# Redesigning a minibinder against a deaminase

The target is a CMP/dCMP-type deaminase domain-containing protein from Betaproteobacteria: MESHMSTHETFMDRAMALATQAMNEGNRPAGCVIVKDGKIVGEGRNLVITETDPTAHGEVVAIRRTALDLGTVDLSSCTLYTSMEPCPMCCWAMIDSKIRRLVLGCRHAALNRKDIGTYSVETLVAMTGRPLEIVTGVRAAECEALRRSWPGWRAFQGEA

The starting binder has 72 residues: QDFRRLVLAISNEDMEALIRLVASGEGISYYAAQEIVAYAASGNPKYYKRLYEFYKEHKNDPEFREILRRAQ

The predicted pose of the binder on its target:
Amino acid sequence: MESHMSTHETFMDRAMALATQAMNEGNRPAGCVIVKDGKIVGEGRNLVITETDPTAHGEVVAIRRTALDLGTVDLSSCTLYTSMEPCPMCCWAMIDSKIRRLVLGCRHAALNRKDIGTYSVETLVAMTGRPLEIVTGVRAAECEALRRSWPGWRAFQGEA
Amino acid sequence: QDFRRLVLAISNEDMEALIRLVASGEGISYYAAQEIVAYAASGNPKYYKRLYEFYKEHKNDPEFREILRRAQ
């Protein structure tokens, strides 16, 4: 079998492993990797509870680490992979860092989240007029199952 | 103890009712109550202690008793 070089699924699998690590540490299960030229150049997982930082979502952590490691505030050559659709804060962090491509696993809508209003990544990106390539369908069922394995997820689900 | 197991067994419909009871009983926002319930259910000790103290304080509340009874 060839699997060849890394694929979208390989990078999403790493994001899912980071999400699992976050969950095992007492945070929400969200994980993120940032890729440049086919290589992971930064990683992040949710650290909100363990670092007492309400902004320490996996995407924000990954963006900060990547910018520091590459020595640049311009991540326009990078793709961001995340197991869970970015919230509005993380979406704006991607816009500010100039990331042009997002690969996401689980959507807020797939979890019937009621606490996020009508937001999707597409709605926020449309407000800026700046393009962002959004790739979906990569490990979507697996990322959804991972999110549903977190005992707290039902607290954010809307009523039936 | 068995309280955490009961919290994990609460139905989706009763989860909403629990969050609203915590919000009103603690005098906090719905969103703060959501976080308490979510992290308590996931085993965070600080949030679990807050929810367990809420349970001890309100265990005779009829709505709360019914939620827990249905989770049995």

The site includes the target's C-terminal stretch, W150 to A160, along with G26 to R28, V48, I49 and D115. All structures and outcomes here are computed, not measured. Each round modifies the reference, the best design so far.

## Y47L

If we introduce Y47L, should we expect improvement? No, expect a decline. Neither version docks convincingly, so contacts cannot explain this loss of a ring from binder helix 4.

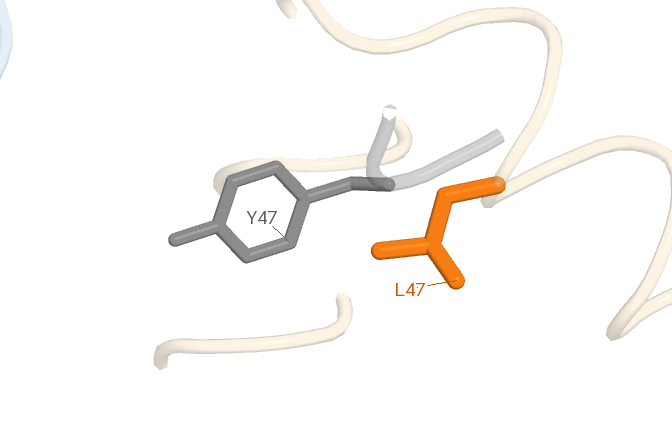
Y47L is overlaid on the new pose with the old side chain gray and the new orange, while target residues, blue elsewhere, are too distant to draw. Each close-up shows one of several predicted models, with close polar atoms joined by dashes; some don't hold up in repeat predictions, and the text doesn't count them.

## I19L

Does I19L improve predicted binding? No, it makes it worse. With either isomer in helix 2, the binder's placement is too uncertain to suggest why.

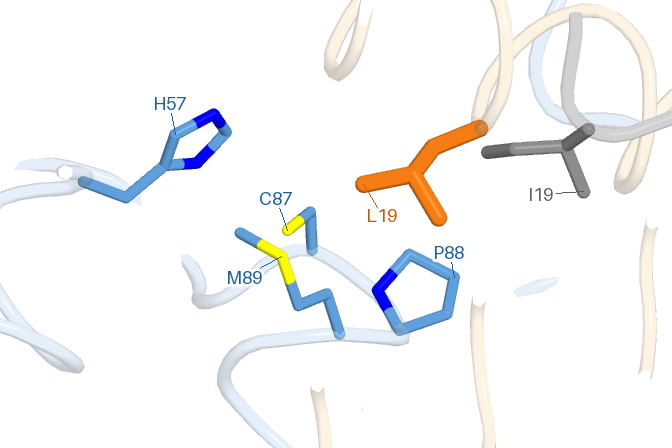
I19L is overlaid on the new pose near target H57, C87, P88 and M89.

## I19V

Does I19V help or hurt in the model? It helps and becomes the reference. A credible pose emerges, with valine against target A155. Perhaps the shorter side chain fits where isoleucine and leucine do not.

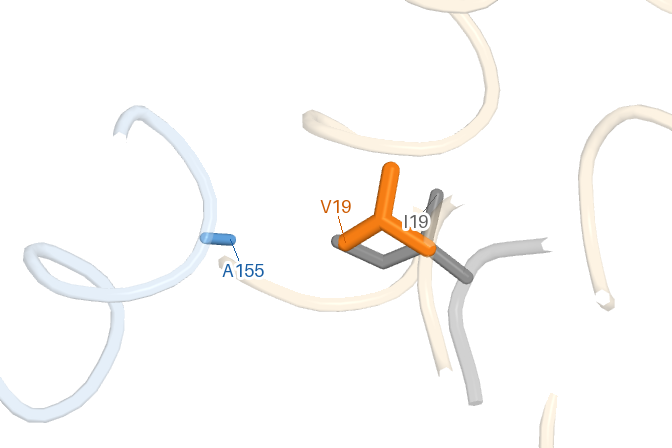
I19V appears with target A155.

## Q34H, Y39H, A41E

How would Q34H, Y39H and A41E change the predicted interaction? They would weaken it greatly, leaving no reliable pose. In the reference, these helix 3 residues all meet the target: Q34 hydrogen-bonds to the A155 backbone, Y39 bonds to R28 and rests on I49 and W150, and A41 grazes P151. Any of the three changes could be responsible.

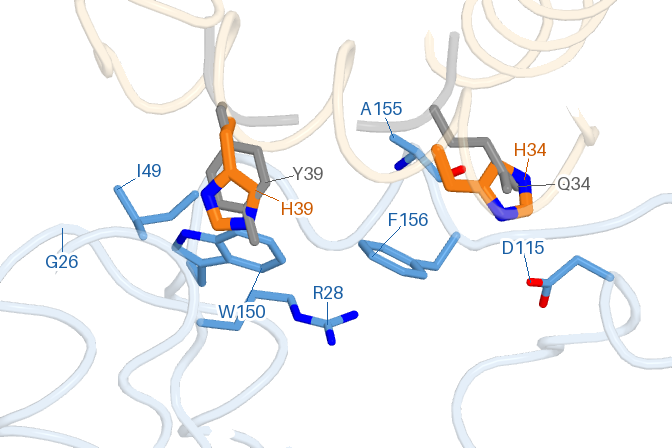
Y39H and Q34H appear with target R28, I49, W150, A155 and F156.

## I10K, N44D

Are I10K and N44D a predicted gain, loss or neutral? A large loss, and the docking becomes uncertain. The backbone of binder I10 bonded to target R154, while binder N44 brushed target I49. Both loop positions acquire charges, and lysine might repel the arginine.

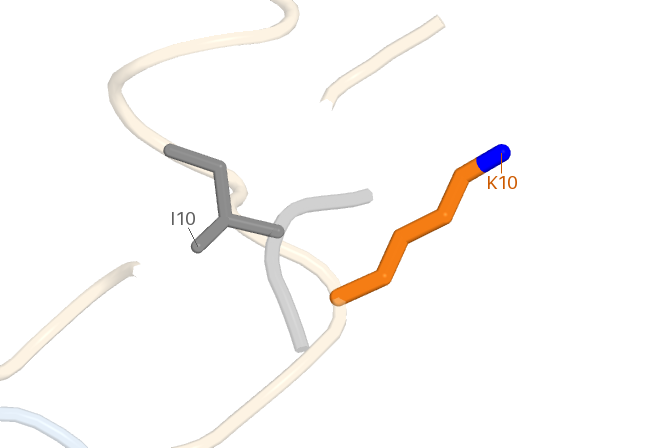
I10K appears with no target residue close enough to draw.

## N12Y, R20Y, Y30H, Y31E

Which should bind more tightly, the reference or the variant with N12Y, R20Y, Y30H and Y31E? The reference, as predicted; the variant has no dependable placement. Binder N12 bonded to target R154, Y30 to the target E159 backbone, and Y31 lay against target D115, which glutamate might repel. Binder R20 had no lasting contact.

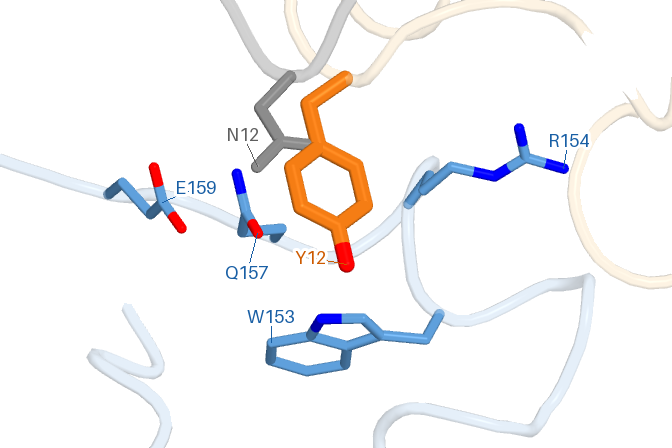
N12Y appears with target W153, R154, Q157 and E159.

## G25L, S42A

If we introduce G25L and S42A, should we expect improvement? Yes, and both are kept. Binder position 42 trades hydrogen bonds with target W150 and G152 for nonpolar contact with W150. Position 25 stays off the interface, though leucine may steady helix 2 better than glycine. Either change could account for the gain.

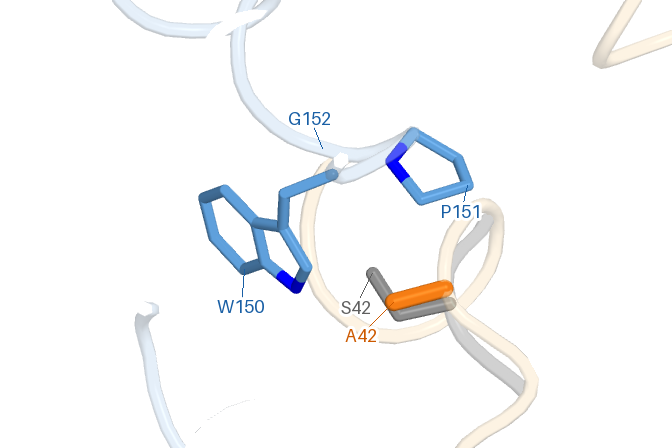
S42A appears with target W150, P151 and G152.

## I10M, N12D, A38G

Do I10M, N12D and A38G improve predicted binding? Yes, and all three join the reference. Binder D12 replaces a hydrogen bond to target R154 with a salt bridge, a plausible source of the gain. M10 keeps the backbone bond to R154, while G38 only skims target G152 and F156, which alanine pressed against.

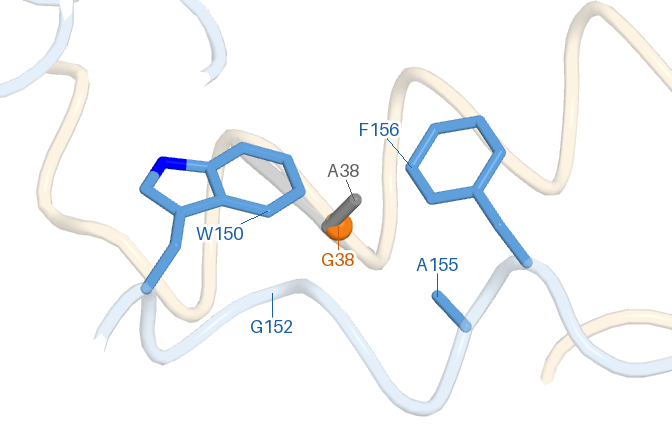
A38G appears with target W150, G152, A155 and F156.

## F3L, Y31G, E53D

Do F3L, Y31G and E53D help or hurt in the model? Neither, so the reference stands. Binder positions 3 and 53 have no persistent target contact, and Y31 only grazed target F156, so there seems little to lose.

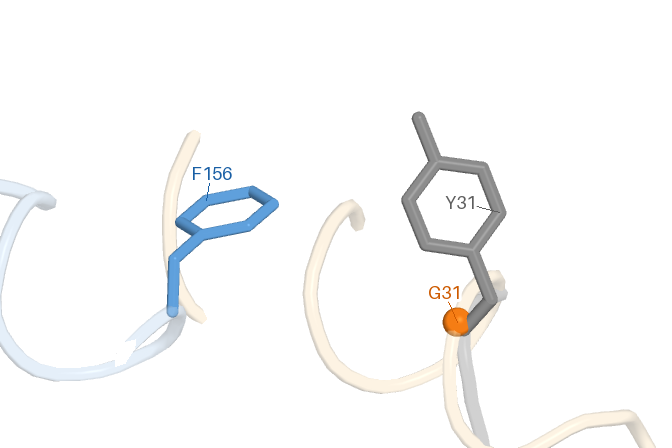
Y31G appears with target F156.

## E16N, Q34L

How would E16N and Q34L change the predicted interaction? They would weaken it sharply. Leucine touches target D115 and F156 but cannot make glutamine's hydrogen bonds to D115 and the A155 backbone. Binder position 16 also loses its bond to the target G158 backbone, touching E159 instead. The lost bonds may be the cause.

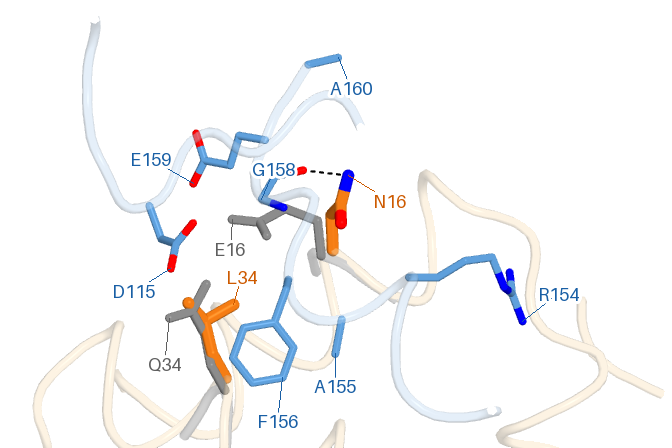
Q34L and E16N appear with target D115, A155, F156, G158 and E159.

## E16V, S24K, E35D, A42G

Are E16V, S24K, E35D and A42G a predicted gain, loss or neutral? A gain, and all four carry forward. Binder D35 leaves target F156 for a salt bridge with R28. V16 lies against target Q157 and G158, suggesting that glutamate's hydrogen bond is dispensable. G42 loosens the contact with target W150, and K24 stays clear of the target. No single change can take the credit.

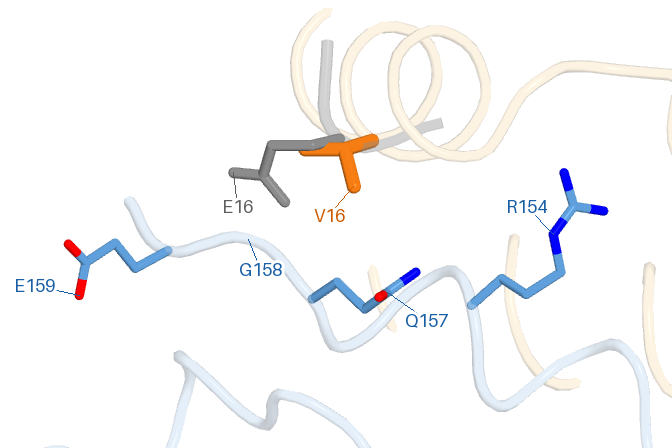
E16V appears with target R154, Q157, G158 and E159.

## G38A

Which should bind more tightly, the reference or the G38A variant? The variant is predicted to, and takes over. Its methyl group restores snug contact with target G152 and F156 and may stabilize helix 3. The earlier gain involving A38G therefore probably came from the accompanying changes.

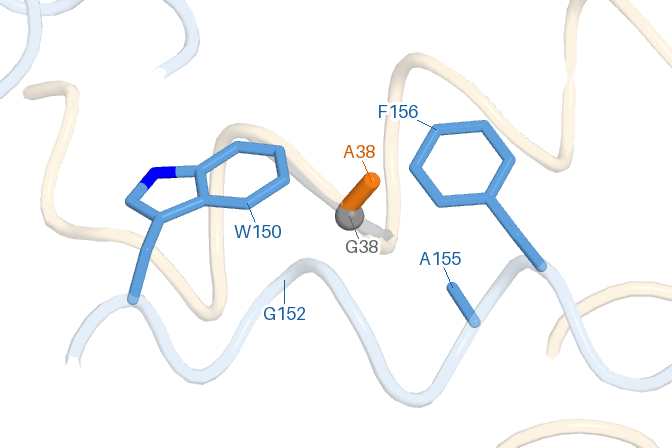
G38A appears with target W150, G152, A155 and F156.

## G42W

If we introduce G42W, should we expect improvement? No, expect a decline. Where glycine made only light contact, tryptophan presses on target M23, W150 and P151 and bonds to the M23 backbone. However, binder N44 loses its bond to the target G26 backbone, so the bulky ring may displace the neighboring loop.

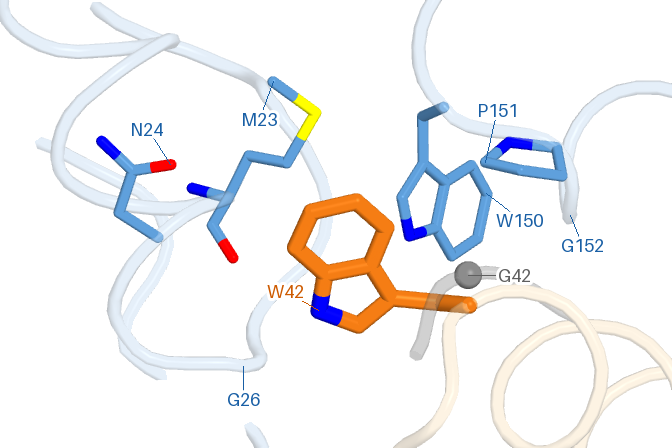
G42W appears with target M23, G26, W150 and P151.

## Y30D

Does Y30D improve predicted binding? No, it makes it much worse. Tyrosine spanned target G158 to A160 and bonded to the E159 backbone; aspartate reaches only A160. Binder Q34 also loses its bond to target A155. A short, negative side chain probably suits this acidic tail poorly.

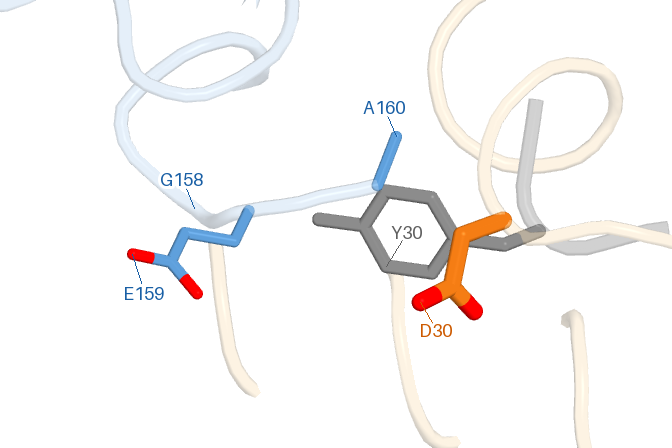
Y30D appears with target G158, E159 and A160.

## Y31T, A41K, G42A

Do Y31T, A41K and G42A help or hurt in the model? They hurt badly. Binder position 31 loses target A160, K41 still touches target P151, and A42 rests on target W150. Binder L8 and M10 both lose their backbone bonds to target R154. Alanine at 42 featured in an earlier gain, so lysine crowding this surface is a likelier, though unproven, cause.

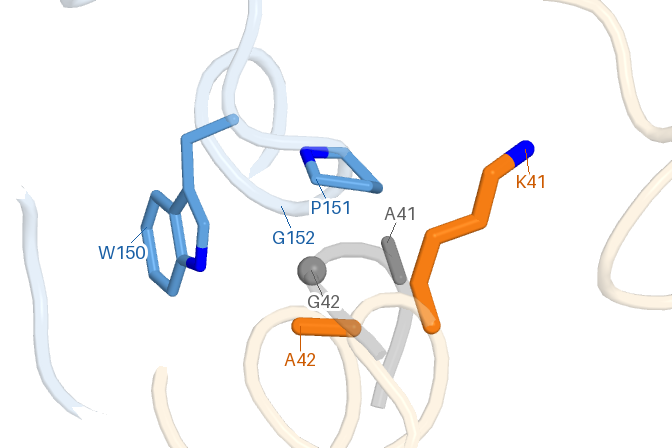
G42A and A41K appear with target W150, P151 and G152.

## A38F

How would A38F change the predicted interaction? It would weaken it severely, and no trustworthy pose remains. Alanine fits closely against target G152 and F156, apparently leaving no room for a ring.

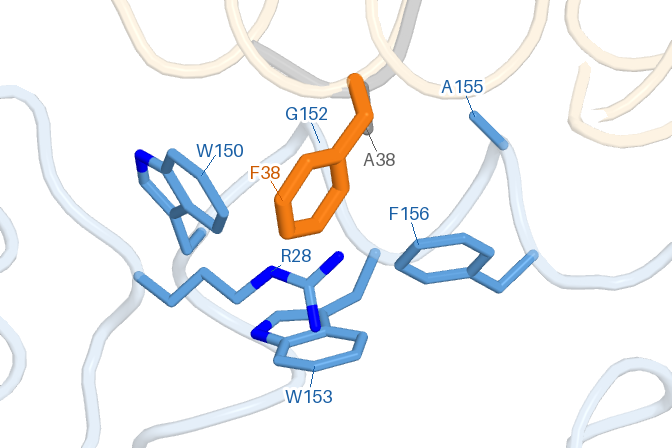
A38F appears with target W150, G152, W153 and F156.

## Y30L, Q34N, G42K, N44L

Are Y30L, Q34N, G42K and N44L a predicted gain, loss or neutral? A large loss, with no convincing docking. Binder Y30, Q34 and N44 bonded to the target backbone at E159, A155 and G26, respectively. Leucine side chains cannot hydrogen-bond, asparagine has less reach, and lysine adds bulk beside target W150. Their separate effects are unknown.

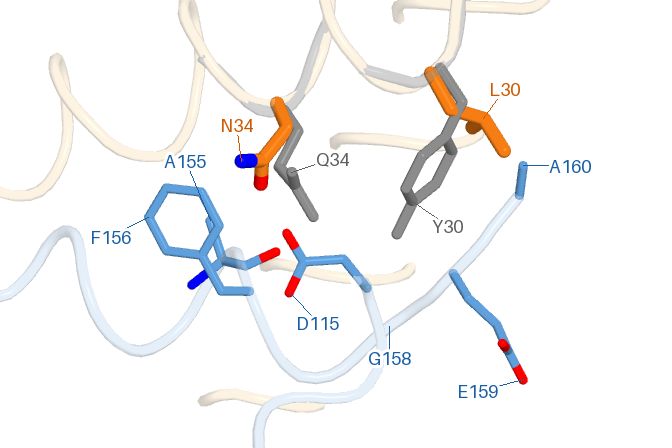
Q34N and Y30L are overlaid on the earlier pose with target D115, A155, F156 and E159.

## What the target wants

The best design is the reference reached with G38A: QDFRRLVLAMSDEDMVALVRLVAKLEGISYYAAQDIVAYAAGGNPKYYKRLYEFYKEHKNDPEFREILRRAQ

It carries I10M, N12D, E16V, I19V, S24K, G25L, E35D and S42G, with position 38 back at alanine. It is predicted to bind far better than the start, with a confidently modelled interface.

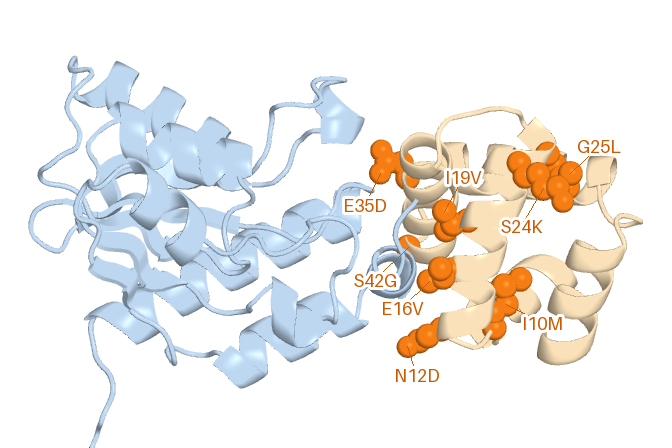
The final complex shows the target in pale blue, the binder in pale orange and the changed side chains as orange spheres.

The predictions favor a binder that follows the target's C-terminal stretch. Binder Y30 covers target G158 to A160, Q34 bonds to the target A155 backbone, and A38 fits against target G152 and F156. Aspartates at binder positions 12 and 35 pair with target R154 and R28, while the backbones of binder 8, 10 and 11 also hold R154. Binder Y39 spans target R28, I49 and W150, and N44 bonds to target G26.

Single changes give the clearest support to tyrosine at binder position 30, alanine at 38 and valine at 19, although V19 no longer touches the target steadily. Grouped changes suggest keeping glutamine at 34 and small residues at 41 and 42. The predictions disfavor large rings at 38 or 42, aspartate at 30 and, more tentatively, charges at 10 or 41.